Mutating a Minibinder Against a Spiroplasma Protein

The target is Spiroplasmavirus-related protein, from Spiroplasma.

Target sequence: MYNNNKPQHRFNKKNEQFINDEKFLLASKQPQLKTVTSKDGQIRDLCEFWVLHNGEEVQCVVWNDLAQKLNAEFNLESFTAITITYKKNFNDFTGKTRYSVRDFAFTN

Starting binder sequence: SKERIERRIAIAEEKMEFAHKQQVEPLIFIESKEKQVEAGEDVERLKALIEKALERAEKYRARYVKAYNKAKELEAELAALQ

Every structure and binding outcome here is a computational prediction, not an assay result.

Our first step pairs L27F with E31Q in the binder's first helix. L27 rests against target L25 and L52, while E31 hydrogen-bonds to the backbone of target N54 and G55. What do these mutations do to binding?

Prediction: They weaken it. No reliable bound structure emerges, so we can only guess that the rigid ring or the lost charge is unwelcome. The starting design remains the current lead.

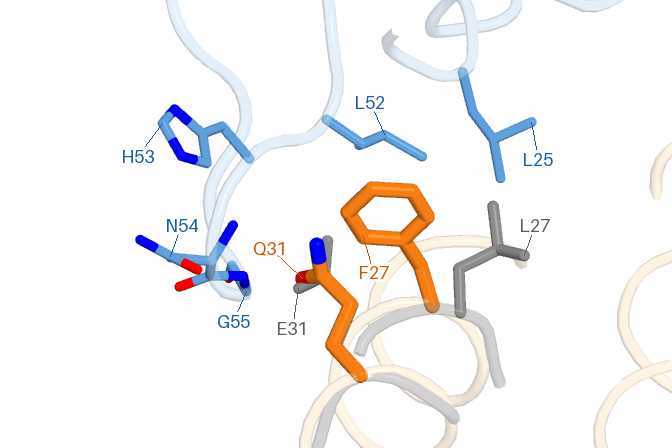
L27F and E31Q overlaid on the earlier pose, with old side chains gray, new ones orange, and target L25, L52 and H53 to G55 blue. Here and below, any dashes link polar atoms that lie close in one sampled model; the description keeps to bonds found in a majority of the models.

Binder H20 lies against target K29 and hydrogen-bonds to target E57, while binder E31 meets the target's N54 loop. Is the H20Y, E31F variant a stronger binder?

Prediction: No, it's a weaker one. Its placement is uncertain. Large aromatics may fit poorly at these polar sites, but we cannot separate their effects, and neither is kept.

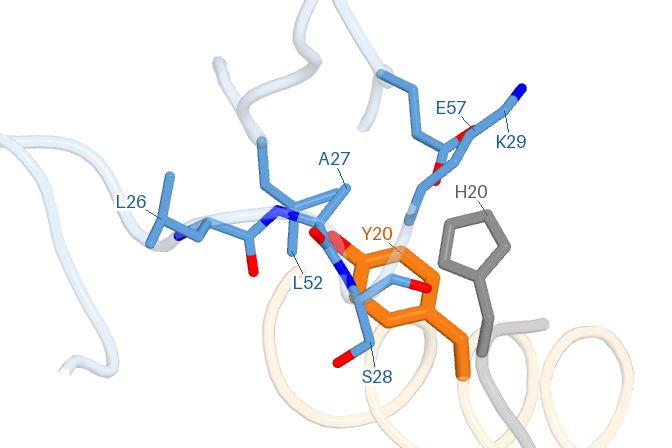
H20Y overlaid on the earlier pose, near target S28, K29 and E57.

Binder V24 only grazes target E57, and R61, on the second helix, hydrogen-bonds to the backbone of target L26. Would V24L with R61K be a gain or a loss for binding?

Prediction: A large gain. The longer L24 settles against target E57, and K61 lies along target L76, hydrogen-bonding to its backbone. Leucine plausibly fills a gap, while lysine may suit that loop better than the bulkier arginine. Either could be responsible, and both enter the current lead.

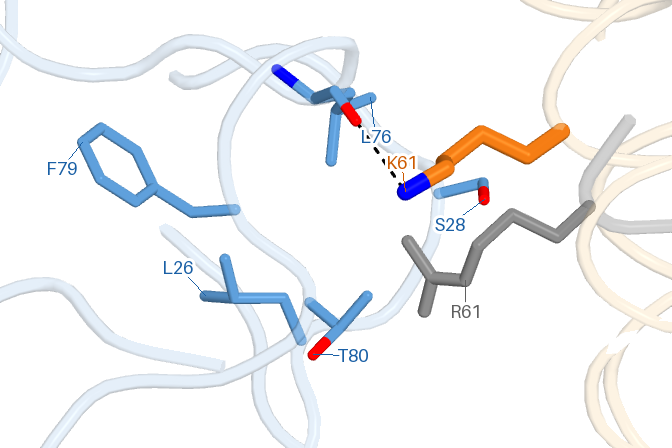
R61K among target L26, S28, L76 and F79.

Now consider I28V with E58M. Binder I28 touches target L52 and G55, while binder E58 hardly reaches target T80. Is the pair harmful or helpful?

Prediction: Neither, apparently. V28 keeps the same partners, and M58 stays peripheral. Binder K61 trades target L76 for hydrogen bonds to target S28 and the L26 backbone, which may compensate. The current lead is unchanged.

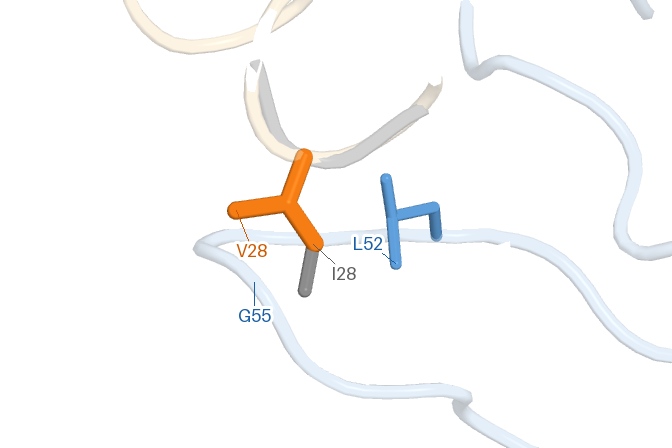
I28V beside target L52 and G55.

Binder I28 still sits against target L52 and G55, and farther along the helix K35 hydrogen-bonds to target N54. Does I28L with K35L undermine what the current lead does well?

Prediction: Yes, severely. No dependable complex is found, and we drop both mutations. A purely hydrophobic side chain at 35 may be a poor neighbor for the polar target N54, although this step alone cannot assign blame.

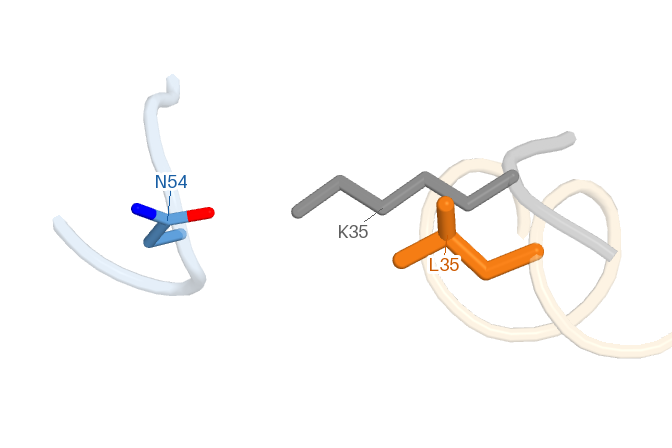
K35L overlaid on the earlier pose, beside target N54.

Binder E31 contacts target L52 through G55, and binder K61 holds the backbone of target L76. Does E31D with K61R raise, lower or preserve binding?

Prediction: It lowers it sharply. The shorter D31 loses the backbone hydrogen bonds. R61 still touches target L76 but bonds to the backbone of target F79 instead, and target L52 now meets binder L27 in place of I28. The returning arginine may seat the helices less favorably, with D31 possibly contributing. We keep neither.

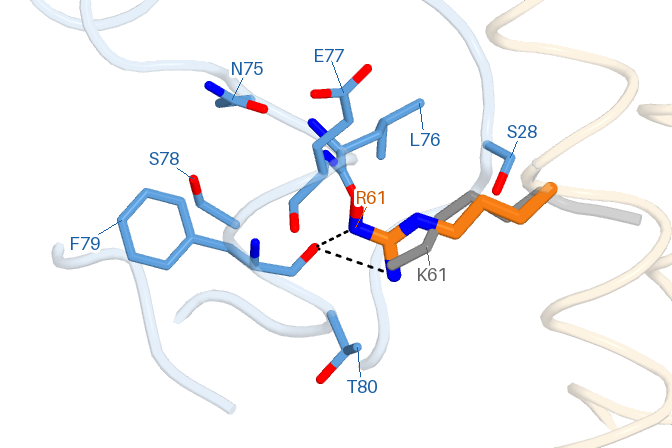
K61R near target S28, L76 and F79.

Binder Q23 hydrogen-bonds to target S28. Binder Y64 nestles among target S28, K29, Q30 and L76, hydrogen-bonding to the Q30 backbone. What do Q23K and Y64F do to binding?

Prediction: They weaken it greatly. There is no trustworthy pose to inspect. Phenylalanine lacks tyrosine's hydrogen-bonding hydroxyl, and lysine may bring unwelcome positive charge near target K29. Either could explain the loss, and both are set aside.

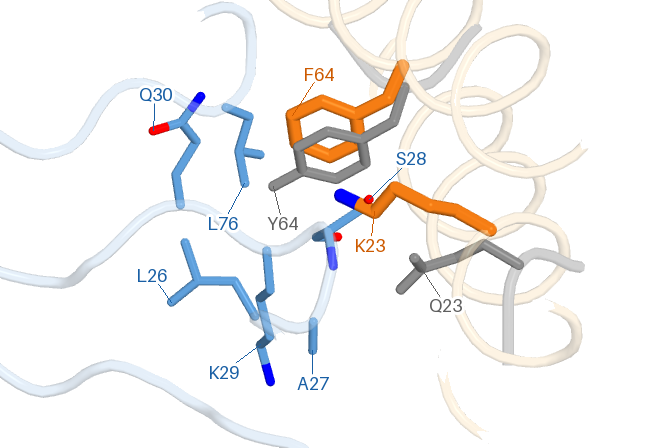
Y64F and Q23K overlaid on the earlier pose, with target S28, K29, Q30 and L76.

On the binder's second helix, R63 has no lasting target contact, while V65 leans on target E77. Is the R63E, V65A variant a stronger binder?

Prediction: No, it's weaker. A65 scarcely reaches target E77, and binder K61 lets go of target L76. Alanine may be too small to support this patch, or the added negative charge may be unfavorable near E77. The current lead stands.

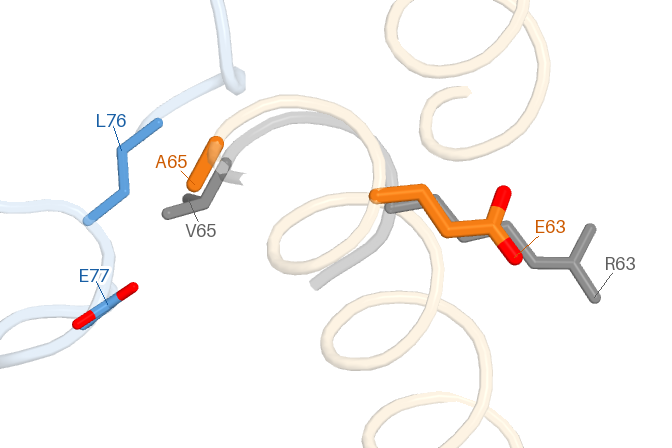
V65A and R63E with target L76 and E77.

Return to binder Q23, the partner of target S28, and add binder A71, which makes no steady contact. Would Q23D with A71L be a gain or a loss?

Prediction: A gain. D23 still touches and hydrogen-bonds to target S28, and L71 stays off the target, so the contacts don't explain it. Aspartate might suit the neighborhood of the positive target K29, or leucine might steady the binder itself. Both join the current lead.

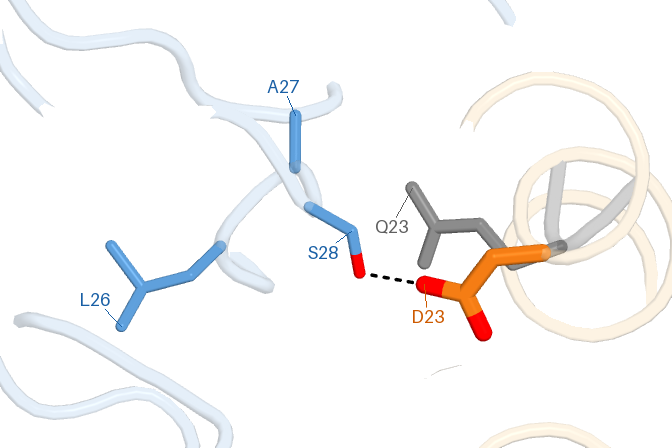
Q23D beside target L26, A27 and S28.

Binder I30 rests on target L25, and binder K61 bonds to the backbone of target L76. Is I30V with K61Q harmful or helpful?

Prediction: Very harmful, apparently. V30 still reaches target L25, but Q61 leaves L76 and merely brushes target L26 and S28. That points toward position 61, where a neutral amide may hold backbone oxygens less well than lysine's charged tip, though the effect is not isolated. Neither mutation stays.

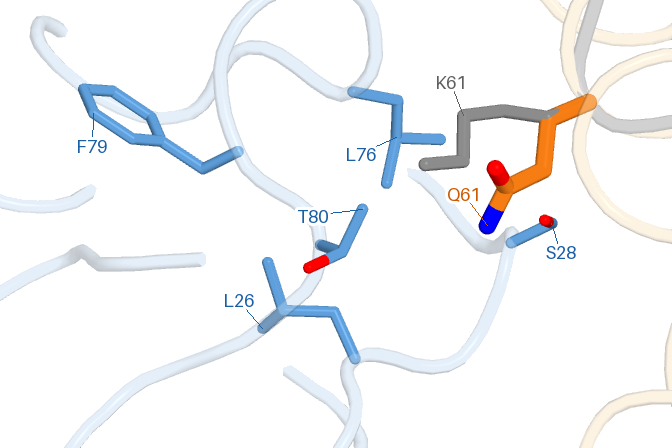
K61Q among target L26, S28 and L76.

Binder E31 and K61 each hydrogen-bond to target backbone, the former at N54 and G55, the latter at L76. Does E31D with K61E undermine the current lead?

Prediction: Yes, badly. The variant cannot be placed with confidence and is discarded. A glutamate side chain cannot donate lysine's hydrogen bond and may be repelled by target E77. Shortening residue 31 could add to the cost.

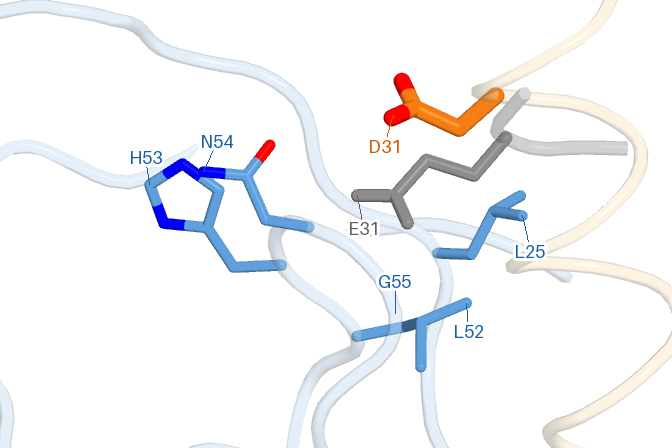
E31D overlaid on the earlier pose, near target H53, N54 and G55.

Binder Y64 spans target S28 to Q30 and L76, and its neighbor V65 covers target L76 and E77. Does Y64R with V65I raise, lower or preserve binding?

Prediction: It lowers it steeply. No convincing arrangement appears. Replacing a broad ring with a flexible cation beside target K29 seems the likelier problem, though isoleucine could also crowd the site. We leave both behind.

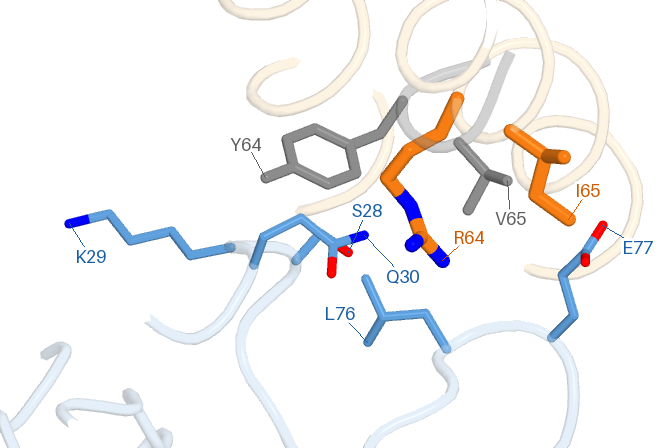
Y64R and V65I overlaid on the earlier pose, with target K29, Q30, L76 and E77.

Binder L24 presses on target E57, while binder K61 engages target L76. What does L24F with K61L do to binding?

Prediction: It weakens it drastically. The bound geometry is unresolved. Leucine offers hydrocarbon but no side-chain hydrogen bond, and phenylalanine may be too bulky against target E57. The current lead keeps L24 and K61.

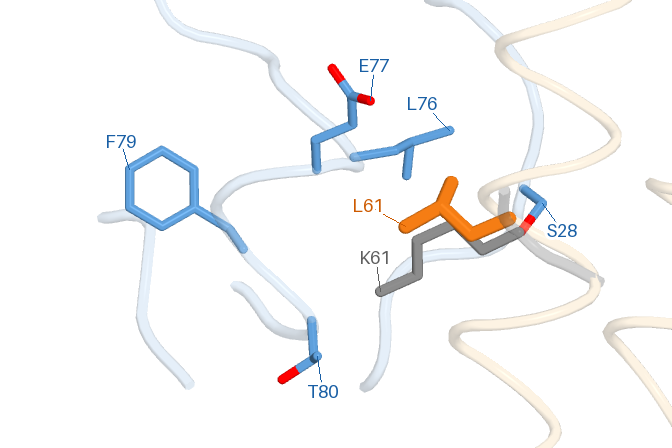
K61L overlaid on the earlier pose, near target L76, E77 and F79.

In the current lead, L27 touches target L25, and Y68 lies against target Q30. Is the L27M, Y68L variant a stronger binder?

Prediction: No, it binds about as well. Both replacements keep those partners, although binder I28 slips off target L52. These sites seem to need packing surface more than one exact side chain. The pair is not carried forward.

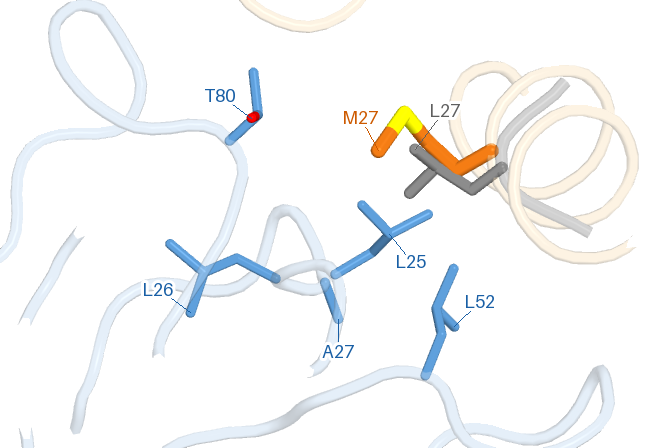
L27M near target L25, L26 and L52.

Neither L54 nor N69, both on the binder's second helix, makes a steady contact with the target. Would L54Q with N69K be a gain or a loss?

Prediction: A gain. K69 forms a salt bridge with target E77, while Q54 remains out of contact. A long, positive side chain reaching an acidic loop residue is the natural explanation, though L54Q may contribute indirectly. Both pass into the current lead.

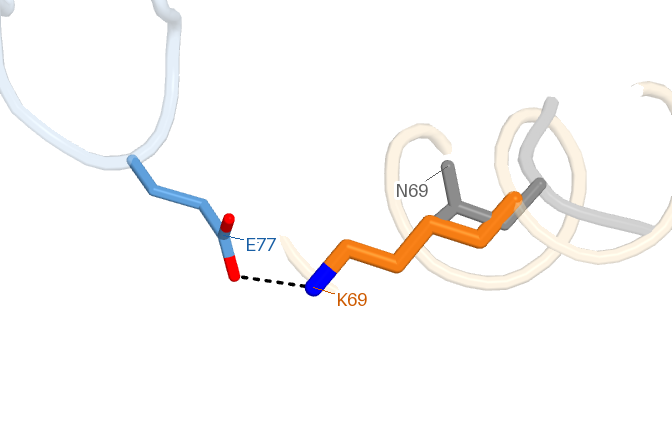
N69K with target E77.

Binder E31 lies along target L52 to N54 and hydrogen-bonds to the target backbone at N54 and G55. Binder Y68 meets target Q30. Is E31A with Y68F harmful or helpful?

Prediction: Neither, apparently. F68 keeps its contact with target Q30, while A31 gives up the hydrogen bonds and only skims target L25. Those bonds therefore look dispensable here, perhaps because they barely repay the cost of stripping water from glutamate. The current lead stays as it is.

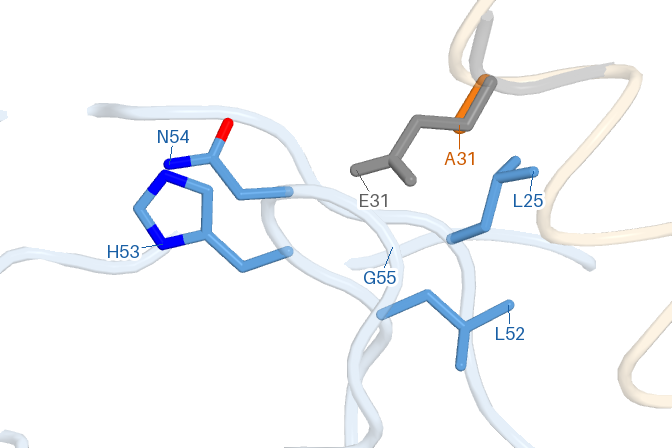
E31A with target L25, L52, N54 and G55.

Take binder E31 again, at the target's N54 loop, along with binder Y64, which lies between target Q30 and L76. Does E31Q with Y64S undermine the current lead?

Prediction: Yes, heavily. No credible pose results, and both are dropped. Since alanine is tolerated at 31, suspicion falls on serine, which is too small to replace tyrosine's ring or match its reach. Still, E31Q is never tested alone.

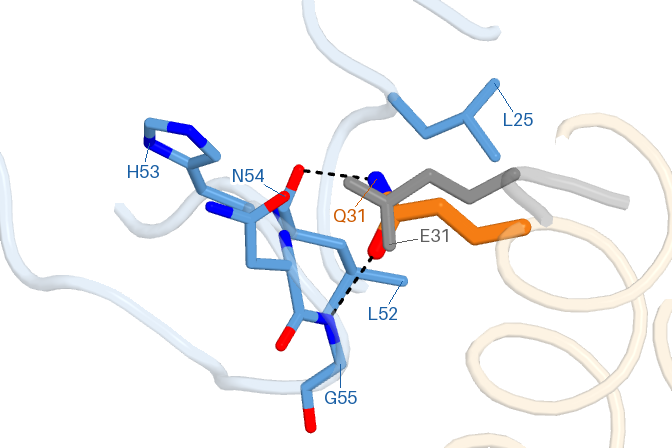
E31Q near target L52, H53, N54 and G55.

Binder I28 contacts target L52 and G55, and binder K35 hydrogen-bonds to target N54. Does I28L with K35R raise, lower or preserve binding?

Prediction: It preserves it. L28 keeps its partners and adds target E56. R35 loses the hydrogen bond, only grazing target F24, H53 and N54, and binder H20 and E31 shed some packing. Since I28L is tolerated here, its earlier loss with K35L probably reflects removing charge or polarity at 35. Neither mutation is adopted.

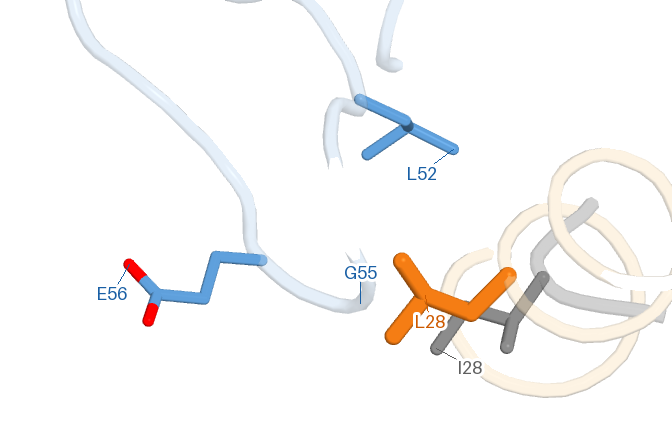
I28L beside target L52, G55 and E56.

The best design overall carries Q23D, V24L, L54Q, R61K, N69K and A71L. It has a confidently modelled interface and is predicted to bind far better than the start.

Final binder sequence: SKERIERRIAIAEEKMEFAHKQDLEPLIFIESKEKQVEAGEDVERLKALIEKAQERAEKYKARYVKAYKKLKELEAELAALQ

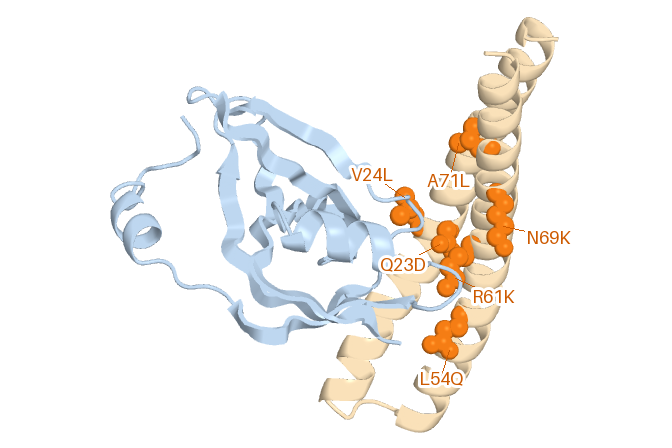
The whole final complex, with the target pale blue, the binder pale orange, and side chains that differ from the start as orange spheres.

So what does this target want from a binder? On the second helix, the predictions favor lysine at 61, reaching the backbone of target L76, and tyrosine at 64, bridging L76 and the target's S28 to Q30 loop. Valine at 65 and lysine at 69 supply packing and opposite charge for target E77. On the first helix, they favor histidine at 20 and leucine at 24 against target E57, aspartate at 23 beside target S28, and a positive side chain at 35 near target N54. Binder positions 27, 28 and 68 accept some hydrophobic substitutions, and 31 accepts alanine despite glutamate's hydrogen bonds.

The predictions discourage replacing binder K61, even with arginine, or Y64, even with phenylalanine. They also disfavor variants with tyrosine at 20, lysine at 23, phenylalanine at 24 or 27, aspartate, glutamine or phenylalanine at 31, leucine at 35 or alanine at 65. Because every step changes two residues, each preference for a single position remains an inference.